The starting design is a nanobody with no settled place on its target, a prolyl-tRNA synthetase associated domain-containing protein from the Terrabacteria group. Its modelled pose is too uncertain to say which residues meet. All structures and binding effects here come from computation, and none is measured in a lab.

The target sequence: MNKQEIFDFVDKQEIWHEVTEHEAAFTMEEALNMEMPYPDREAKNLFVRDDKKQNYYLITVCGPKRVQLKEFKKAQGTRRLSFASAEDLKEMLDVLPGSVSPLGLLNNEECNVKLFLDEEFVQGSGIIGIHPNENTATIWMKTEDLLTMIRRHGNEAQVVEL

The starting nanobody: EVQLLESGGGEVQPGGSLRLSCAASGFHFSVYMMSWYRQAPGKQREWVSIIDGAGYWRYAESVKGRFTISRDNAKNTLYLQMSSLRAEDTAVYYCARVDYAPAYISRDWFDYWGQGTLVTVKP

Modelled complex:
Amino acid sequence: MNKQEIFDFVDKQEIWHEVTEHEAAFTMEEALNMEMPYPDREAKNLFVRDDKKQNYYLITVCGPKRVQLKEFKKAQGTRRLSFASAEDLKEMLDVLPGSVSPLGLLNNEECNVKLFLDEEFVQGSGIIGIHPNENTATIWMKTEDLLTMIRRHGNEAQVVEL
Amino acid sequence: EVQLLESGGGEVQPGGSLRLSCAASGFHFSVYMMSWYRQAPGKQREWVSIIDGAGYWRYAESVKGRFTISRDNAKNTLYLQMSSLRAEDTAVYYCARVDYAPAYISRDWFDYWGQGTLVTVKP
Repeated sequence: MNKQEIFDFVDKQEIWHEVTEHEAAFTMEEALNMEMPYPDREAKNLFVRDDKKQNYYLITVCGPKRVQLKEFKKAQGTRRLSFASAEDLKEMLDVLPGSVSPLGLLNNEECNVKLFLDEEFVQGSGIIGIHPNENTATIWMKTEDLLTMIRRHGNEAQVVEL
Repeated sequence: EVQLLESGGGEVQPGGSLRLSCAASGFHFSVYMMSWYRQAPGKQREWVSIIDGAGYWRYAESVKGRFTISRDNAKNTLYLQMSSLRAEDTAVYYCARVDYAPAYISRDWFDYWGQGTLVTVKP
């Protein structure tokens, strides 16, 4: 699913959502300088793999947070982790670097990428802002609706303290 | 093996133009973000521009409006069209591949570099 296919899919879910169109942002500083309707709800996504290239995880975290993979490994009991390659992103999620999103999991046909989602997104307003697999827009939706869509597709999703 | 080879540098008068090329091999060029950096004598390396696989770009403020980054994914080649060149643009220019990064990256984070091509803008 590309940007437009994601919009069509989300529209069909009959859920509350808003869309903000914007220029591509390649750094968090660029993203934070944009006027956004829910600026504290923007997500950052880390696509990681273990040292055997057998387990792949998507870590969705509040934009300004820094995730230390060593601490994540210890907390979640994984093997040693590193960022997955741009080839992995294209093959498994059909997205490019800079456009990574939990909605990319809808392109994961094997359903073998596990989502770890920052618990802050289920707290407060319960809103999350994510790319429609392209970095020129942000979709705002309820975090629980996102989790429902991902789990219905077939991927595991776990809410964690990050 | 990943290889990046810059070309197109040379001497130019102020206000002149040059087009830099970077031939890439050994990886799936079209899915990687690519960047230009430069290093003037006695200075730290500075970021110039970045372009993703879909062709979206950003520029450093110092070159915005004068430089144009582009790519030809069919030819595995990155370009930098430089116009209205100034003495402060004198530097060795490097092509770089961006390693995988989160949705947002540091503009200085790269895993492979070319050898560079020298651009000299005469005073």

Residues are numbered sequentially along each chain, without an antibody numbering scheme. Every substitution is in one of the binder's loops, CDR1, CDR2 or CDR3. Each mutant is made from and compared with the working design, the best sequence so far.

## Y100->N and A103->V

What happens when CDR3 trades an aromatic ring for a small amide, and an alanine for a branched valine? The pair is predicted to destabilize the complex, so it is dropped. With no reliable pose before or after, and both substitutions made together, neither can be singled out.

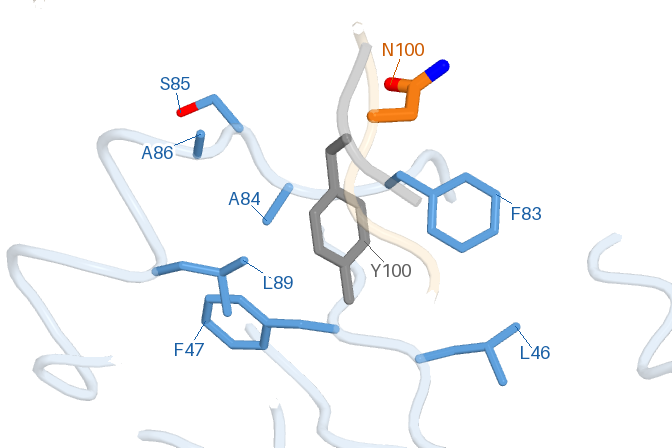
Y100->N near target F47, F83 and L89, with the old side chain gray, the new one orange and target residues blue. The close-ups each come from a single predicted structure, whose polar contacts are dashed; only those that persist from model to model count as bonds in the text.

## H28->Y and M33->F

How does CDR1 fare with tyrosine for histidine and a rigid phenyl ring for flexible methionine? The prediction is a less stable complex, and the starting sequence stays. Aromatic rings can bury plenty of surface where they fit, but the pose remains too vague to judge their fit.

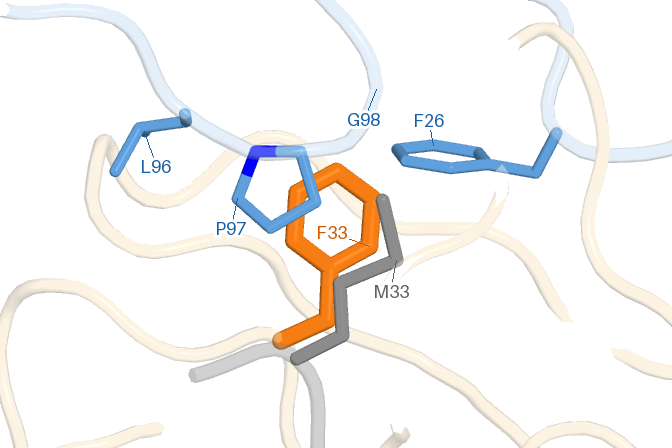
M33->F beside target F26, L96, P97 and G98.

## Y32->F

Does the hydroxyl of Y32 in CDR1 matter? Removing it while keeping the ring is predicted to destabilize the complex, so tyrosine remains. A lost hydrogen bond is a reasonable inference, though neither pose is firm enough to identify a partner.

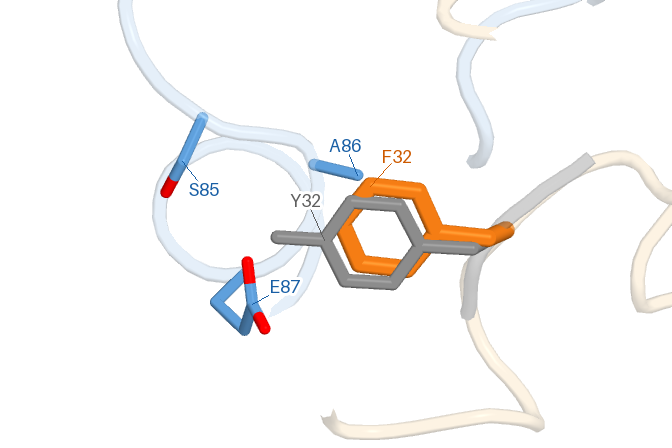
Y32->F with target S85, A86 and E87.

## I105->L

What if a hydrophobic side chain in CDR3 keeps its size but branches farther from the backbone? Predicted stability is about the same, and the working design keeps isoleucine. The nanobody's placement is still unresolved, so this says little about the position's surroundings.

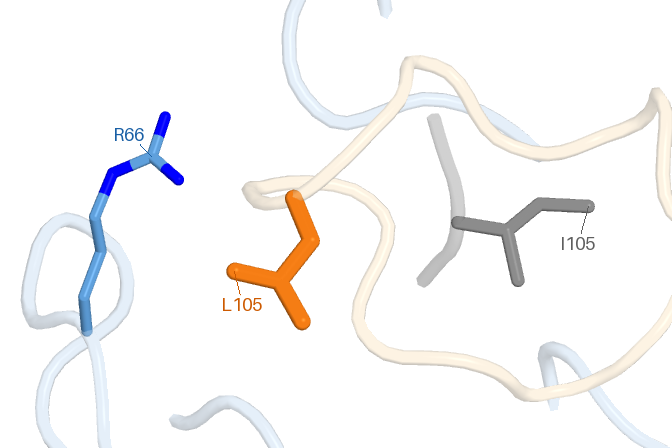
I105->L near target R66, with the old binder laid onto the new pose.

## M33->G and Y56->M

What comes of removing a CDR1 side chain while replacing a CDR2 tyrosine with methionine? Together they are predicted to destabilize the complex, and neither is kept. Both give up packing surface, and glycine can loosen a loop, but there are no dependable contacts to test either explanation.

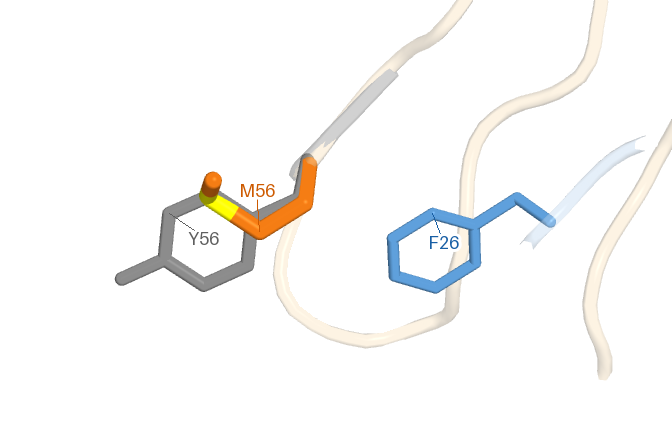
Y56->M near target F26, with the old binder superimposed on the new pose.

## V31->M and D52->K

How does a longer hydrophobic residue in CDR1 combine with a negative-to-positive charge reversal in CDR2? The modelled complex loses stability, and the mutant is set aside. Reversing a charge is the more drastic chemistry, but this pair cannot show which substitution is responsible.

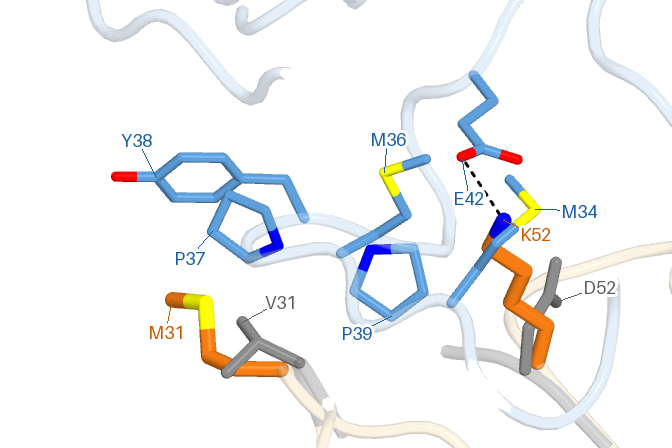
V31->M and D52->K near target M34, Y38 and E42, with the old binder laid onto the new pose.

## D52->N

Can neutral asparagine stand in for the similarly shaped aspartate in CDR2? This substitution is predicted to destabilize the complex, so D52 stays. Taken with the lysine mutant, it suggests that the carboxylate's charge or its ability to accept hydrogen bonds is useful here.

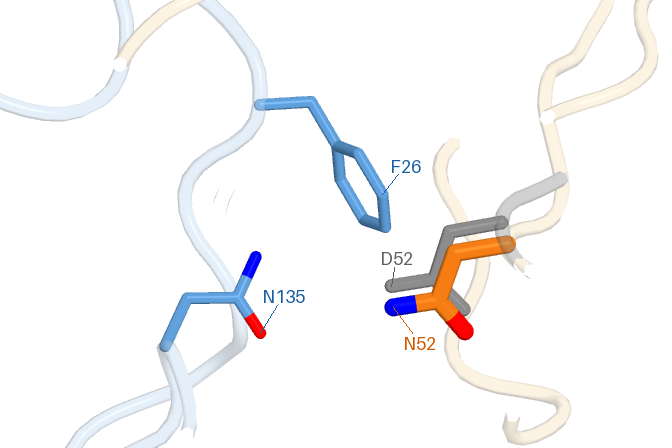
D52->N beside target F26 and N135.

## V31->R

What does a long, positively charged arginine do in place of CDR1's compact valine? It lowers the predicted stability of the complex and is discarded. Both mutants that lengthen this side chain fare worse, which may reflect a preference for something small, although the uncertain poses cannot confirm it.

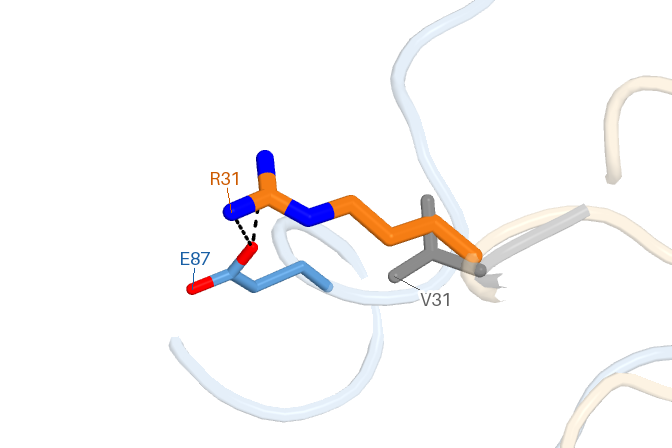
V31->R near target E87, with the old binder overlaid on the new pose.

## G53->R

And what about arginine in CDR2, where glycine has no side chain at all? This too is predicted to destabilize the complex, leaving the working design as it is. Glycine may save space or permit a particular backbone turn, but no trustworthy contacts distinguish those possibilities.

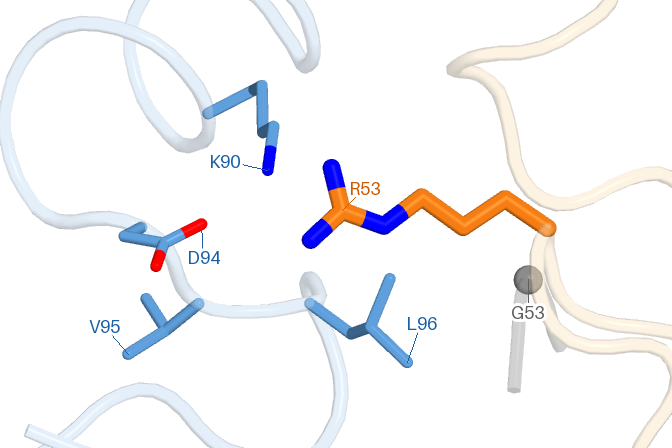
G53->R with target K90, D94, V95 and L96.

## Y56->R and Y100->E

What follows when tyrosines give way to charges, positive in CDR2 and negative in CDR3? The complex is predicted to be about as stable as before, and the pair is not carried forward. Both substitutions could be harmless, or their effects could cancel. The pose is still undefined and offers no clue.

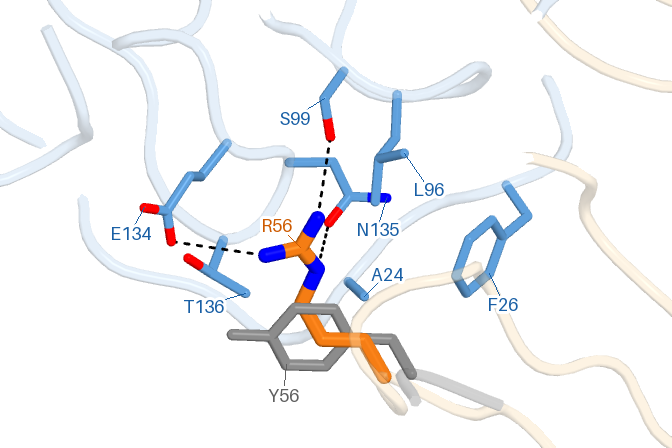
Y56->R among target A24, F26, E134, N135 and T136.

## R58->I and Y104->Q

How does the binder respond to a hydrophobic isoleucine for CDR2's arginine, along with a polar glutamine for a CDR3 tyrosine? Destabilization is the predicted result, so both original residues stay. Losing either the charge or the ring could account for it, and there is no clear interface to decide between them.

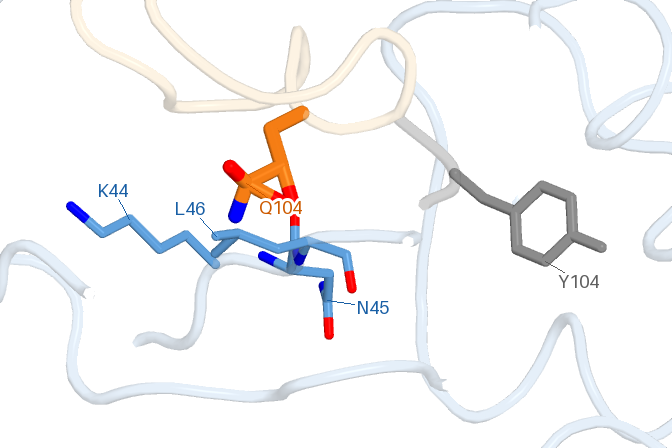
Y104->Q near target K44, N45 and L46, with the old binder laid onto the new pose.

## M33->Q and R107->L

What if CDR1 becomes more polar while CDR3 exchanges a positive charge for leucine? Computed stability hardly moves, and the starting sequence remains the working design. A binder without a defined pose may reveal little about individual side chains, so this is weak evidence that either is dispensable.

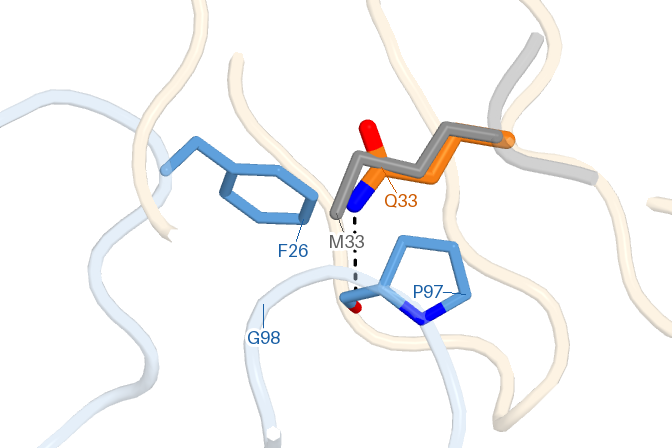
M33->Q beside target F26, P97 and G98.

## P102->G

What happens when CDR3 swaps the most constrained residue for the most flexible? The proline has no contacts that can be assigned reliably. Glycine is predicted to stabilize the complex, and this mutant becomes the working design.

The nanobody now has a credible pose, with G102 lightly brushing target N45, L46, G98 and V100. Such slight contact suggests that the benefit comes through the backbone. Proline restricts a loop's shape and has no amide hydrogen to donate, whereas glycine may let CDR3 settle along the target strand carrying N45 and L46.

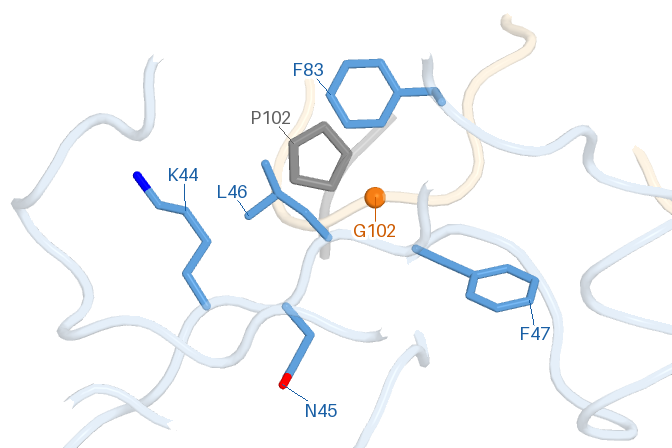
P102->G with target K44, N45, L46, F47 and F83.

## G53->I

In the working design, G53 of CDR2 just grazes L96 in a target loop. What does isoleucine do next to that hydrophobic neighbor? It is predicted to destabilize the complex severely, and glycine stays.

The mutant no longer has a reliable pose. Since charged arginine and nonpolar isoleucine both do poorly here, the likely problem is bulk or backbone geometry. A nearby leucine does not guarantee room for a hydrophobic partner.

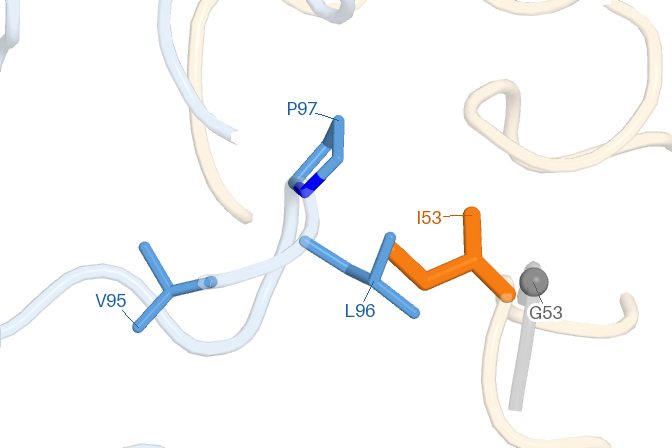
G53->I near target V95, L96 and P97, with the mutant laid onto the earlier design's pose.

## G53->F and Y56->I

Can CDR2 carry a ring at position 53 instead of 56? G53 lies at the edge of target L96, while Y56 rests against target A24 and T136 and hydrogen bonds to E134. The predicted stability of the complex falls sharply, and the pair is rejected.

The pose again becomes uncertain. Isoleucine cannot supply the tyrosine's hydrogen bond, but the earlier results at position 53 suggest that replacing glycine could be enough to explain the loss.

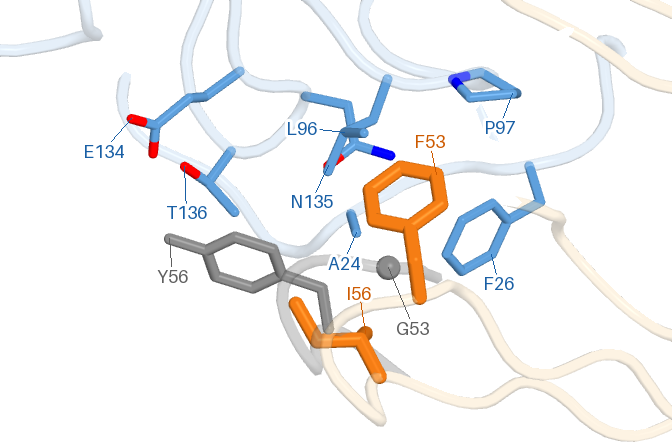
G53->F and Y56->I with target A24, F26, L96, E134 and T136.

## H28->T and A103->S

What do small hydroxyl-bearing residues do in CDR1 and CDR3? H28 leans on E87 in a target helix, and A103 shares a backbone hydrogen bond with N45 in a target strand. The pair is predicted to stabilize the complex greatly, and both join G102 in the working design.

T28 still sits against E87 and now hydrogen bonds to it through both backbone and side chain. S103 retains the backbone pairing, while its hydroxyl bonds to the backbone and side chain of N45. Each plausibly helps by adding polar contacts with little bulk, though their shares of the gain cannot be separated.

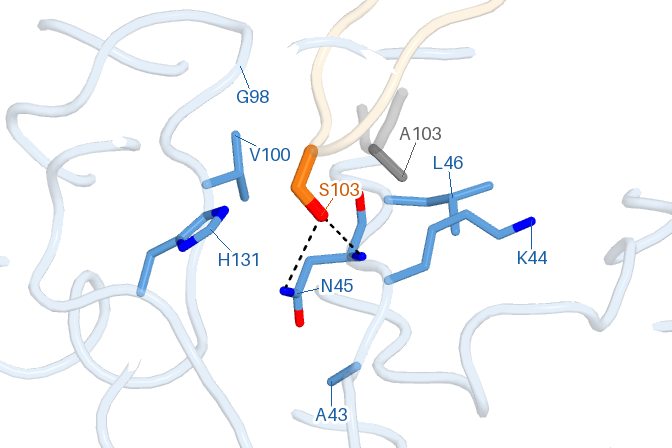
A103->S among target K44, N45, L46, G98 and H131.

## Y100->E and D111->L

What if CDR3 gains a negative charge at one position and loses one at another? Y100 lies against F83 in a target strand, while D111 makes no consistent contact with the target. A large stabilization of the complex is predicted, and both substitutions are kept.

E100 still touches F83, and L111 has no steady partner on the target. Elsewhere, binder Y104 gains contact with target F26 and binder F110 with target F83, while binder A101 loses contact with target A84. This suggests that the loop settles differently, though the substituted residues' own contacts do not explain why. E100 brings no net gain in its earlier pairing with R56, but that mutant has a different background, so neither substitution can take sole credit here.

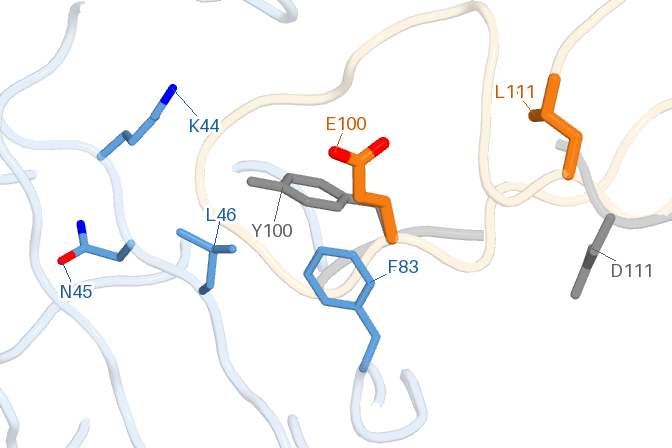
Y100->E and D111->L with target K44, N45, L46 and F83.

## What this target wants

The best design overall carries H28->T, Y100->E, P102->G, A103->S and D111->L. It is predicted to form a far more stable complex than the start, with a confidently modelled interface.

Its sequence: EVQLLESGGGEVQPGGSLRLSCAASGFTFSVYMMSWYRQAPGKQREWVSIIDGAGYWRYAESVKGRFTISRDNAKNTLYLQMSSLRAEDTAVYYCARVDEAGSYISRDWFLYWGQGTLVTVKP

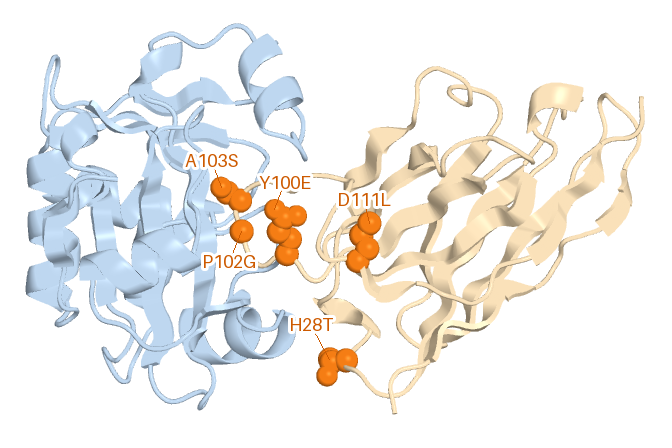
The whole final complex, with the target pale blue, the binder pale orange and side chains that differ from the start as orange spheres.

The predictions favor a CDR3 that pairs its backbone with the target's. Binder A101, G102, S103 and I105 do so with target F47, G98, N45 and F26, respectively. Glycine suits position 102, and a small hydroxyl appears to suit 103. Around them, the binder's aromatic Y104 covers target A25 through M28, A31 and K44, while binder E100, A101 and F110 gather on target F83.

In CDR1, the favored residues offer hydrogen bonds to target E87: threonine at 28 and tyrosine at 32, whose bond may explain the cost of phenylalanine there. A compact valine at 31 fits against target A86, E87, K90 and L96.

Target F26 is a hub for packing, met by binder M33, I50, D52, R58 and Y104. Nearby, the predictions favor aspartate at 52, which hydrogen bonds to target N135, and retain tyrosine at 56 against target A24 and T136. Positive side chains complement the acidic surface, with binder R58 forming salt bridges to target E23 and E30, and binder R107 to E30, although neither arginine is tested alone.

The predictions argue against proline at 102, a bulky residue at 53, arginine at 31, and removing either the hydroxyl at 32 or the carboxylate at 52.